# A Nanobody on an Acidic Helical Face of a SiaC Family Domain

The target was a SiaC family regulatory phosphoprotein domain-containing protein from Bacteroidota; the binder was a nanobody. Residues are numbered sequentially along each chain shown.

Target: MEDLFYEATHSTPGIALNSSTGTIELYGRSIPENAMNVYKPVLNWLDKYSVQPKETTTLNFKIEFFNTSSSKFILQILKKLEELHRQNFEVKVNWFYNDEDILDLAEDYKELVKIPFAFHEAVLK

Starting binder: QVQLVESGGGLVQAGGSLRLSCAASGFTRPINRQYWYRQAPGKEREWVAAIFAFLGVTEYADSVKGRFTISRDNAKNTVYLQMNSLKPEDTAVYYCYVKRGSEYWGQGTQVTVSA

Co-folded model of the target and the binder:
């Protein structure tokens, strides 16, 4: 199973998907015109990864800002992680935020998916 | 200061409909998550419905699913609960609720459904 890496652009997030460690990282800004083109590869990777997942799967969420269309794909990613958790694999979400409005949105996701979240305040300038 | 004010309760016959409103004021930022709870006499307060406005997600208790609809008017900062096909067991005081660091409850509006 291949790892996937996409560098951040001004409007699309950086994406790092590591199958050997079970680690998913999203960072930067997510305001794409077509969020499906950005996130469909992540969802497809997760489907393949979930056939033989690692004992622990970790999402490191470091996106500084995201639009409404991105928010819906983020929910789909989290629901795929919730399915792994239901199958008794360990799942962790590390959510990094630098702004109270982003933390409030993160709390929506924590309420909607039943997996462990840890919130980390990030200092960004 | 922060206030939640419910309205629209009343007496209705079984099979009827009511629409509840919850007007919110005094919040410094847009409210994203809003909830309806209800409390029947002699029972504990129970969750009824939730709206997650940014994600566009609504959720319902099993006992009301398919009959009740939560919606939001962002311009008025008001949440609605449309209650259709009402049953006597829906009789309760209905409360709107917001959690935003602190918990905020409205005063409640009585809904009574006669047989």
């Amino acid at each position: 199973m291949e790892d996937l890496f996409y560098e951040a652009t001004h409007s699309t997030p950086g994406i790092a998907l590591n199958s050997s460690t079970g680690t998913i990282e999203l960072y930067g800004r997510s305001i794409p015109e077509n969020a499906m083109n950005v996130y469909k590869p992540v969802l497809n990777w997760l489907d393949k990864y979930s056939v033989q997942p690692k004992e622990t799967t970790t999402l490191n969420f470091k996106i500084e800002f995201f639009n409404t269309s991105s928010s819906k794909f983020i929910l789909q990613i989290l629901k795929k992680l919730e399915e792994l958790h239901r199958q008794n694999f360990e799942v962790k979400v590390n959510w990094f935020y630098n702004d109270e409005d982003i933390l409030d949105l993160a709390e929506d996701y924590k309420e909607l998916v039943k997996i462990p979240f840890a919130f980390h305040e990030a200092v960004l300038k | 200061q922060v206030q939640l004010v419910e309205s629209g309760g009343g007496l209705v016959q079984a099979g009827g409909s009511l629409r509840l409103s919850c007007a919110a004021s005094g919040f410094t930022r847009p409210i994203n998550r809003q909830y309806w709870y209800r409390q029947a006499p002699g029972k504990e307060r129970e969750w009824v419905a939730a709206i997650f406005a940014f994600l566009g997600v609504t959720e319902y208790a099993d006992s009301v699913k398919g009959r009740f609809t939560i919606s939001r008017d962002n311009a008025k900062n008001t949440v609605y609960l449309q209650m259709n096909s009402l049953k006597p067991e829906d009789t309760a005081v209905y409360y709107c609720y917001v959690k935003r660091g602190s918990e905020y409850w409205g005063q409640g509006t009585q809904v009574t459904v006669s047989a």

The binding site lay on target helices. It combined many acids (Glu100, Asp101, Asp104, Glu107, Asp108, Glu111) with a greasier strip (Leu75, Leu105, Tyr109, Leu112) and the polar Thr68, Ser71 and Lys72. In the starting model, binder Arg29 and Arg33 in CDR1 met the acids, while CDR2 residues Phe52, Phe54, Leu55 and Val57 covered greasier ground.

Structures and effects alike were computed, each effect being read from how a structure prediction model rated the interface; nothing was measured. Each mutant was compared with the incumbent, the best design so far, and replaced it only if predicted to bind better.

## 1. R33Q

Grafting R33Q onto the incumbent was predicted to loosen its grip on the target severely. Arg33, in CDR1, had formed salt bridges with target Asp104, Glu107, Asp108 and Glu111, and its side chain had hydrogen-bonded to the backbone of Asp104. With Gln33 the model could not place the binder confidently. Glutamine is polar but uncharged, so it probably could not answer that cluster of acids.

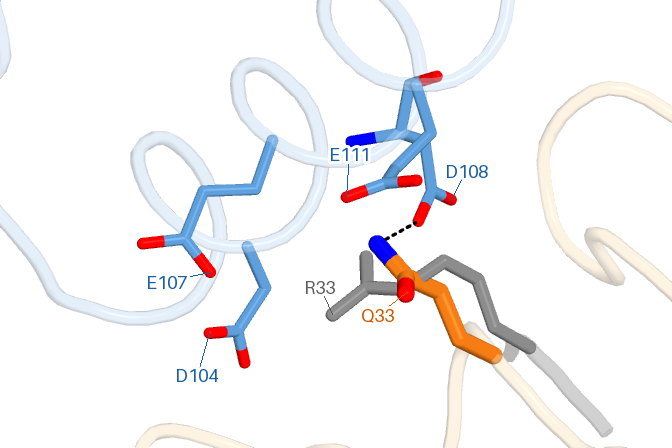
Close-up of R33Q with target Asp104, Glu107, Asp108 and Glu111; the old side chain is gray, the new one orange and the target's residues blue. In every panel, a dashed line is a polar contact in that particular model; the text counts only contacts that most of the models share.

## 2. A53S, G56H, V57I

Model output for A53S, G56H and V57I together: improved predicted binding to the target, so all three CDR2 mutations were carried forward. Ile57 kept Val57's packing on target Leu112, His56 made only marginal contact with Thr68 and Lys72, and Ser53, like Ala53, had no steady contact. Elsewhere, Arg29 and Arg100 of the binder gained salt bridges with Asp104, while Arg33 lost its own and Asn32 lost a hydrogen bond to Asp108. Isoleucine's extra bulk may have suited Leu112, but the trial could not separate the three mutations.

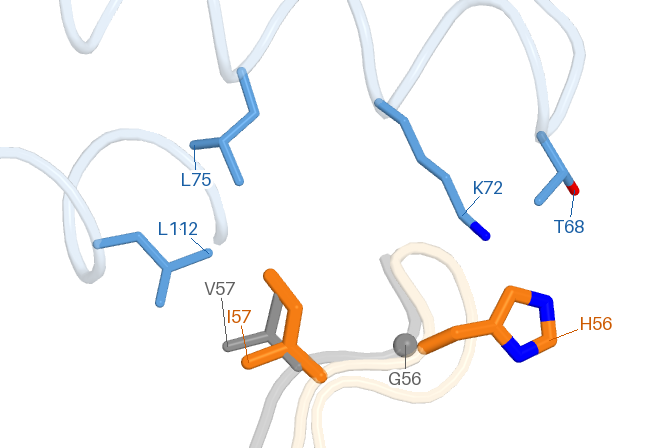
Close-up of V57I and G56H with target Thr68, Lys72, Leu75 and Leu112.

## 3. R33N, L55Y

R33N with L55Y in the binder was expected to lower affinity for the target greatly. In the incumbent, Arg33 held a salt bridge with target Asp108, and Leu55 in CDR2 packed on Ser71 and Tyr109. The mutant had no reliably modelled pose, so neither new contact could be read. Losing the positive charge at 33 was a likely contributor; the part played by Tyr55 stayed unresolved.

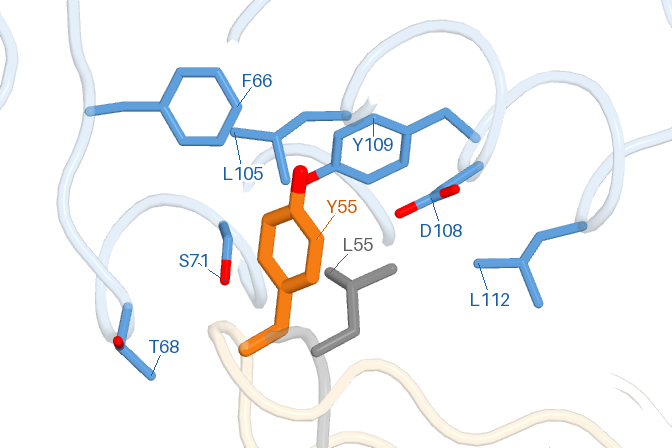
Close-up of L55Y with target Phe66, Thr68, Ser71, Leu105, Asp108, Tyr109 and Leu112.

## 4. F54L, I57V

The F54L, I57V mutant was a drop, predicted to bind the target worse. Phe54, in CDR2, had packed on target Phe66, Thr68, Ser71 and Leu105; Leu54 kept only Leu105. Val57 still packed on Leu112, and binder Leu55 picked up Leu105 and Asp108 while losing Ser71. Leucine's smaller, non-aromatic side chain probably covered less surface, though the two mutations were not tested apart.

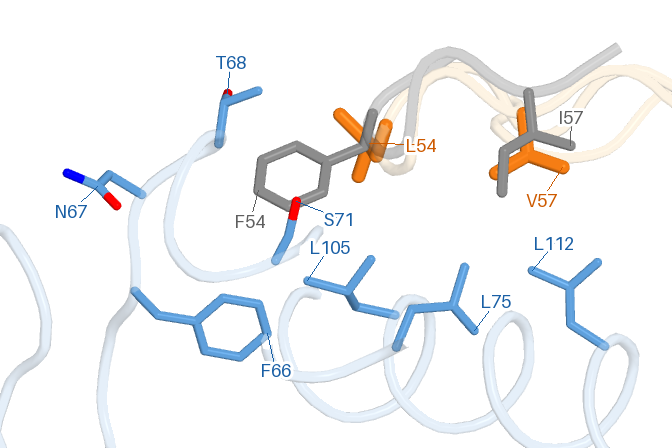
Close-up of F54L and I57V with target Phe66, Asn67, Thr68, Ser71, Leu75, Leu105 and Leu112.

## 5. R29K, N32L, F52W

Grafting R29K, N32L and F52W onto the incumbent was predicted to loosen its grip on the target severely. Arg29 had made salt bridges with target Glu100, Asp101 and Asp104, Asn32 had lightly contacted Asp104, Leu105 and Asp108, and Phe52 had packed on Asp108, Glu111 and Leu112. The mutant's pose was too uncertain to show what replaced them. Greasy Leu32 beside two aspartates may have been one problem, but no single mutation could be blamed.

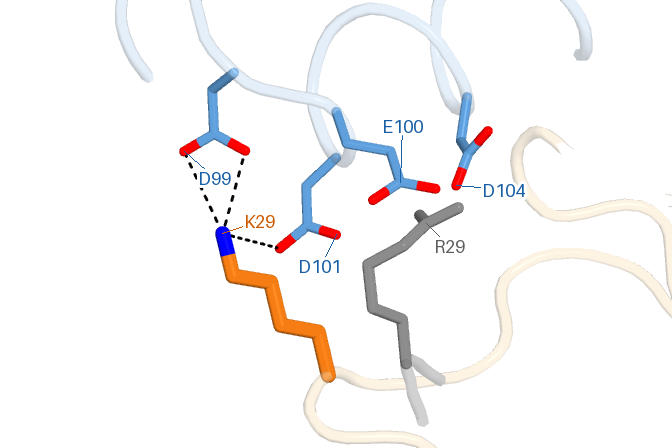
Close-up of R29K with target Asp99, Glu100, Asp101 and Asp104.

## 6. R29H, R33H, F54V

Model output for R29H, R33H and F54V: severely impaired predicted binding to the target. The two arginines had supplied salt bridges to target Glu100, Asp101, Asp104 and Asp108, while Phe54 had packed on Phe66, Thr68, Ser71 and Leu105. No trustworthy placement emerged for the mutant. Histidine is often uncharged near neutral pH, so much of the positive charge facing the acids was probably lost, with valine's smaller bulk a possible further cost.

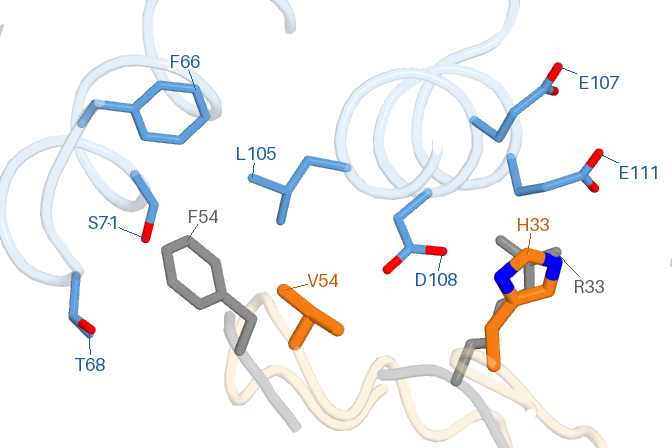
Close-up of F54V and R33H with target Phe66, Thr68, Ser71, Leu105, Glu107, Asp108 and Glu111.

## 7. F54K

F54K in the binder was expected to raise affinity for the target, and it was carried forward. Phe54's packing on target Phe66, Thr68, Ser71 and Leu105 gave way to a salt bridge between Lys54 and Asp104. The pose shifted: Arg29 lost its salt bridges, while Asn32 hydrogen-bonded to Asp108, Arg33's side chain to the backbone of Glu107, and Leu55's backbone to Ser71. A positive charge probably suited this acidic surface better than an aromatic ring.

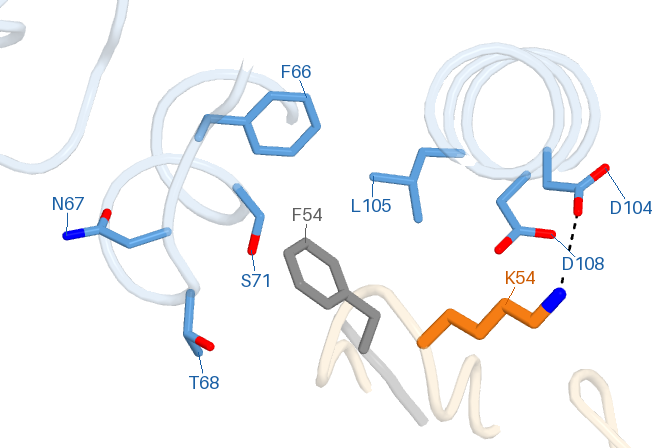
Close-up of F54K with target Phe66, Asn67, Thr68, Ser71, Asp104, Leu105 and Asp108.

## 8. F52W, L55W

The F52W, L55W mutant was a keeper, predicted to bind the target better. Trp52 retained Phe52's packing on target Asp108, Glu111 and Leu112, and its side chain added a hydrogen bond to the backbone of Asp108. Trp55 hydrogen-bonded to Ser71 and packed on Leu75, Asp108, Tyr109 and Leu112. The pose shifted again; Arg29 regained its salt bridge with Glu100, while Lys54 lost its own with Asp104. Tryptophan pairs a broad aromatic surface with a polar N–H, which plausibly suited this mixed patch, but the two mutations shared the result.

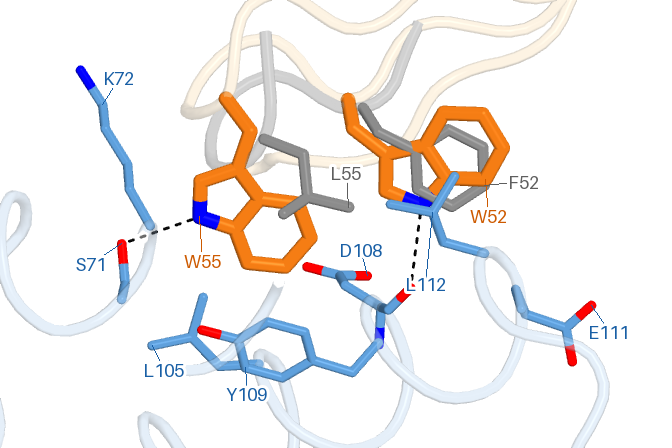
Close-up of L55W and F52W, the old binder laid onto the new pose, with target Ser71, Lys72, Leu105, Asp108, Tyr109, Glu111 and Leu112.

## 9. R33K

Grafting R33K onto the incumbent was predicted to loosen its grip on the target severely. Arg33 had packed on target Asp108 and Glu111 and held a salt bridge with Asp108. Lys33 left the model without a dependable pose. Lysine is also positive, so charge alone was apparently not enough here; arginine's larger, flatter charged group probably mattered as well.

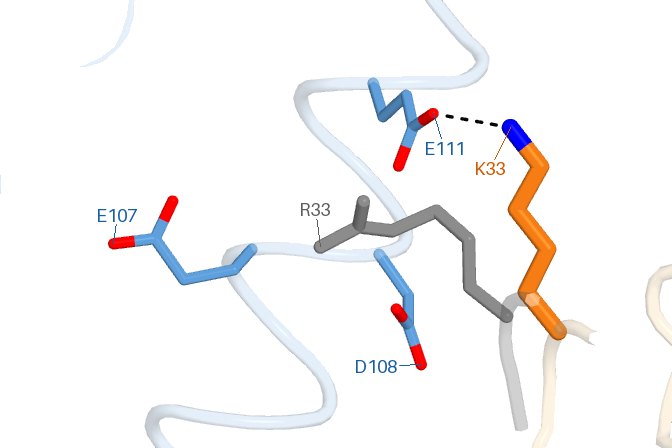
Close-up of R33K with target Glu107, Asp108 and Glu111.

## 10. R33N, Y35E, I57H

Model output for R33N, Y35E and I57H: severely impaired predicted binding to the target. Arg33 had engaged Asp108 and Glu111, Tyr35 in CDR1 had lightly contacted Glu111, and Ile57 had packed on Leu112. The mutant could not be docked with confidence. Removing a positive charge and adding a negative one near target acids probably invited repulsion, although the share of each mutation was unknown.

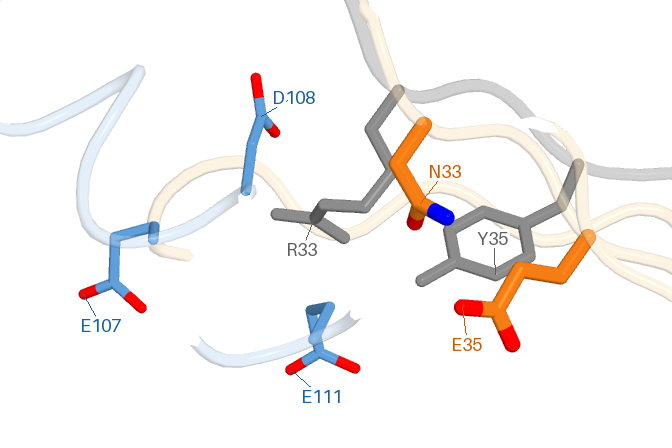
Close-up of R33N and Y35E with target Glu107, Asp108 and Glu111.

## 11. W55N, G101R

W55N with G101R in the binder was expected to lower affinity for the target greatly. Trp55 had hydrogen-bonded to target Ser71 and packed on Leu75, Asp108, Tyr109 and Leu112; Gly101, in CDR3, had only grazed Glu107. The resulting pose was not reliable. Small, polar asparagine could hardly have replaced tryptophan's broad packing, but an effect of Arg101 could not be excluded.

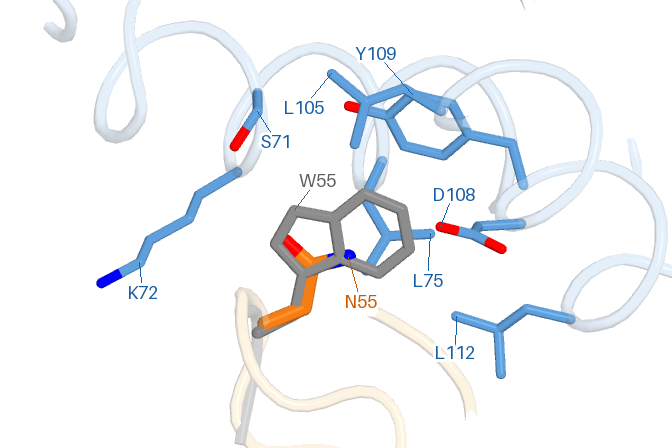
Close-up of W55N, the mutant laid onto the earlier design's pose, with target Ser71, Lys72, Leu75, Leu105, Asp108, Tyr109 and Leu112.

## 12. N32S, E59Y

The N32S, E59Y mutant was a drop, predicted to bind the target far worse. Asn32 had hydrogen-bonded to and packed on target Asp108, while Glu59 in CDR2 had made slight contact with Leu112. Neither replacement could be placed confidently. Serine is polar but shorter than asparagine, so it may not have reached Asp108; the effect of Tyr59 remained unclear.

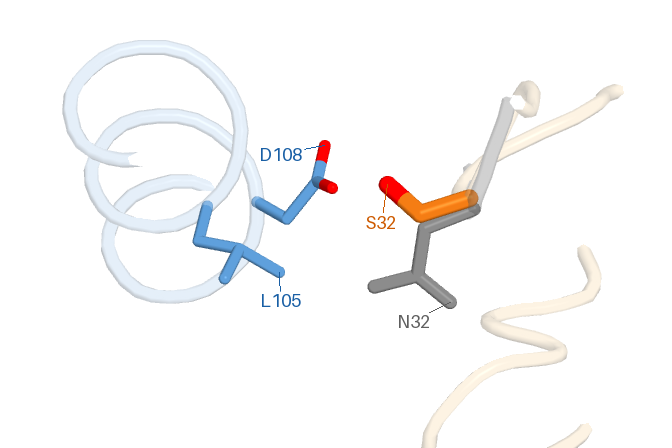
Close-up of N32S, the mutant laid onto the earlier design's pose, with target Leu105 and Asp108.

## 13. Y35L

Grafting Y35L onto the incumbent was predicted to loosen its grip on the target severely. Tyr35 had touched target Glu111 only lightly, and Leu35 had no steady contact. Meanwhile, Arg33 exchanged its salt bridge with Asp108 for one with Glu111 and lost its packing on Asp108. Leucine lacks tyrosine's hydroxyl and ring, which may have disturbed Arg33 nearby, yet these contacts did not fully explain so large a fall.

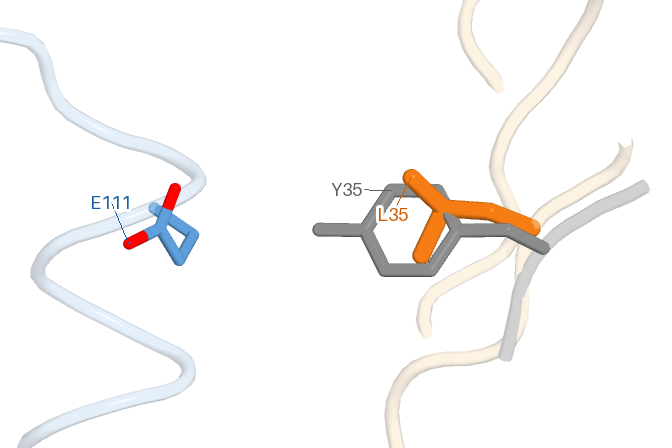
Close-up of Y35L with target Glu111.

## 14. R100D

Model output for R100D: severely impaired predicted binding to the target. Arg100, in CDR3, had packed on target Asp104 and formed a salt bridge with it. Asp100 yielded no confident placement. The mutation set one negative charge facing another, so repulsion was the likely reason.

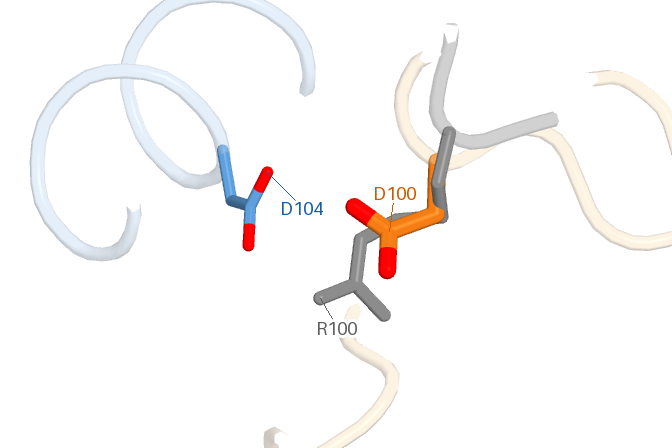
Close-up of R100D, the mutant laid onto the earlier design's pose, with target Asp104.

## 15. W52M

W52M in the binder was expected to lower affinity for the target greatly. Trp52 had packed on target Asp108, Glu111 and Leu112, with its side chain hydrogen-bonded to the backbone of Asp108. In a shifted pose, Met52 packed on Phe66 and Asn67 instead, and Trp55 lost its hydrogen bond to Ser71. Methionine is greasy but has neither an aromatic ring nor an N–H, so it probably could not fill tryptophan's role.

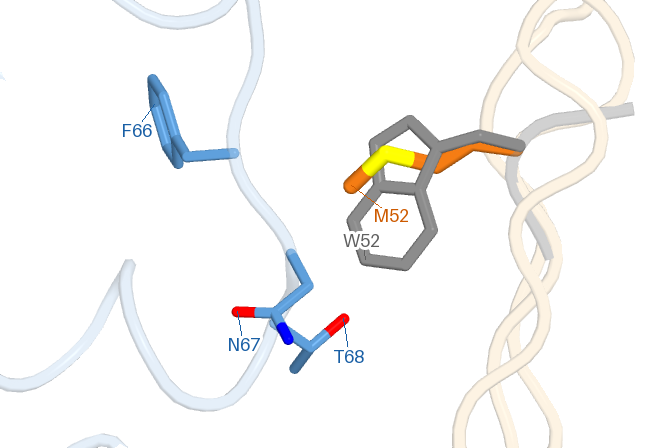
Close-up of W52M, the old binder laid onto the new pose, with target Phe66, Asn67 and Thr68.

## 16. N32H

The N32H mutant was a drop, predicted to bind the target far worse. Asn32 had hydrogen-bonded to and packed on target Asp108; His32 came without a pose worth interpreting. Histidine can also hydrogen-bond, so its bulkier ring may have been what fitted poorly.

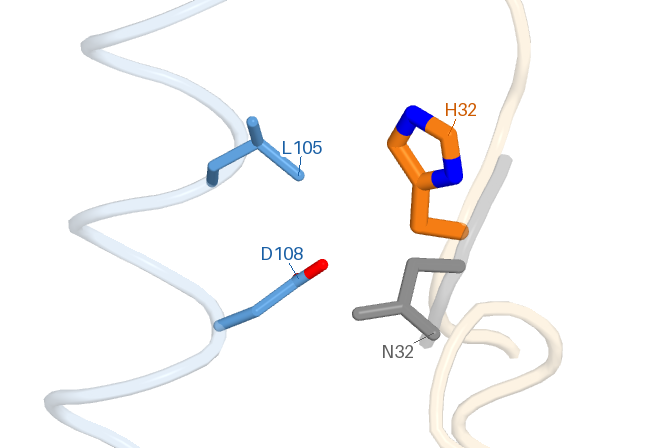
Close-up of N32H with target Leu105 and Asp108.

## 17. R29K, N32S, I57S

Grafting R29K, N32S and I57S onto the incumbent was predicted to loosen its grip on the target severely. Arg29 had made salt bridges with target Glu100, Asp101 and Asp104, Asn32 had bonded to Asp108, and Ile57 had packed on Leu112. The model offered no firm pose in their place. Small, polar Ser57 probably gave up greasy contact, but the three effects could not be separated.

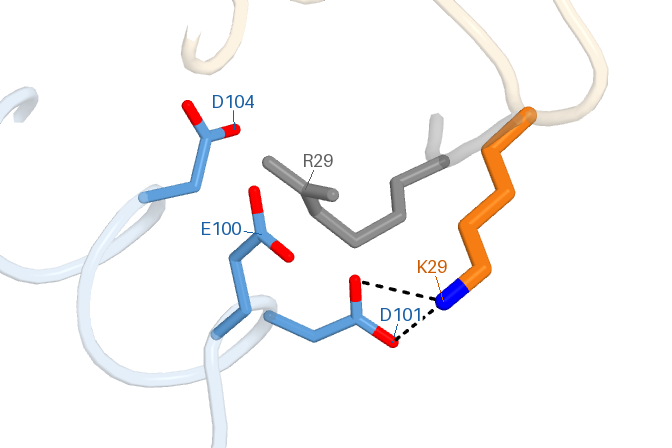
Close-up of R29K with target Glu100, Asp101 and Asp104.

## 18. R29V, R100E

Model output for R29V and R100E: severely impaired predicted binding to the target. Arg29 had bridged to target Glu100, Asp101 and Asp104, and Arg100 to Asp104. The mutant's pose was left unresolved. One positive charge had vanished and another had been reversed beside the acids, which probably weakened the electrostatic match.

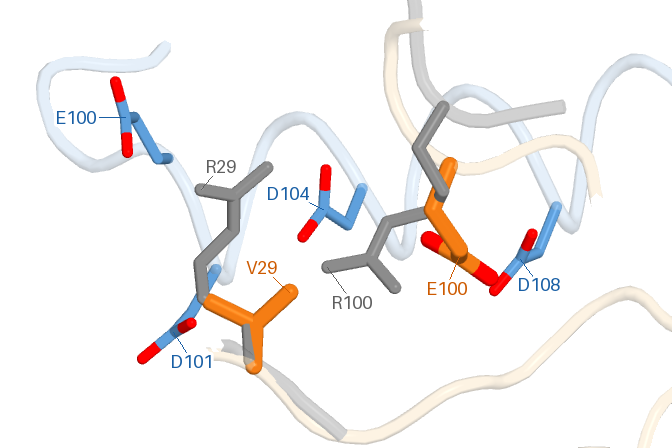
Close-up of R29V and R100E, the mutant laid onto the earlier design's pose, with target Glu100, Asp101, Asp104 and Asp108.

## The best design

The overall best was the mutant from trial 8, carrying F52W, A53S, F54K, L55W, G56H and V57I. It was predicted to bind far better than the starting design, with a confidently modelled interface.

Final binder: QVQLVESGGGLVQAGGSLRLSCAASGFTRPINRQYWYRQAPGKEREWVAAIWSKWHITEYADSVKGRFTISRDNAKNTVYLQMNSLKPEDTAVYYCYVKRGSEYWGQGTQVTVSA

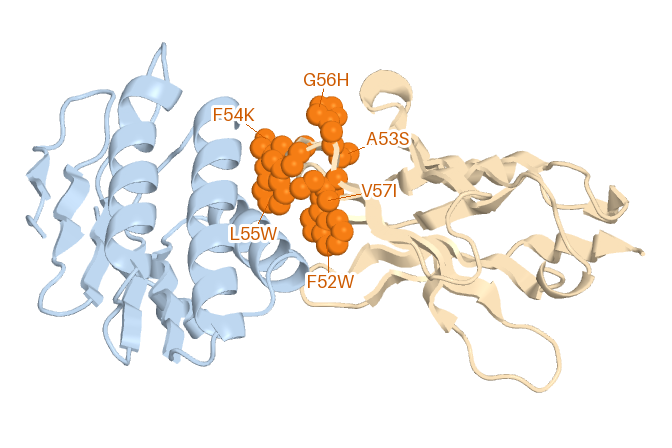
The whole final complex, target pale blue and binder pale orange, with the side chains that differ from the start as orange spheres.

## What this target wants from a binder

The predictions favor arginines facing the acids. Arg33 was the most thoroughly tested: glutamine and lysine each failed alone, and asparagine and histidine failed in company. Arg100 should also stay positive, since aspartate alone was costly. Arg29 belongs with them, more tentatively, because its replacements always came with other mutations.

Asn32 is best kept for Asp108: histidine alone fared badly, as did serine and leucine in combinations. Tyr35 is worth keeping too, despite its slight contact.

In CDR2, the predictions favor tryptophan at 52, where methionine failed alone, and at 55, though the two tryptophans were gained together. Position 57 wants a greasy, branched side chain against Leu112; isoleucine is the tentative choice. Lysine at 54 was favored over phenylalanine, although its salt bridge with Asp104 did not last into the final model, where it hydrogen-bonded to Thr68 and packed on Leu105. Ser53 and His56 earned no separate credit.

Above all, the predictions advise against acidic side chains near the target's acids, and against small or polar replacements where the tryptophans pack.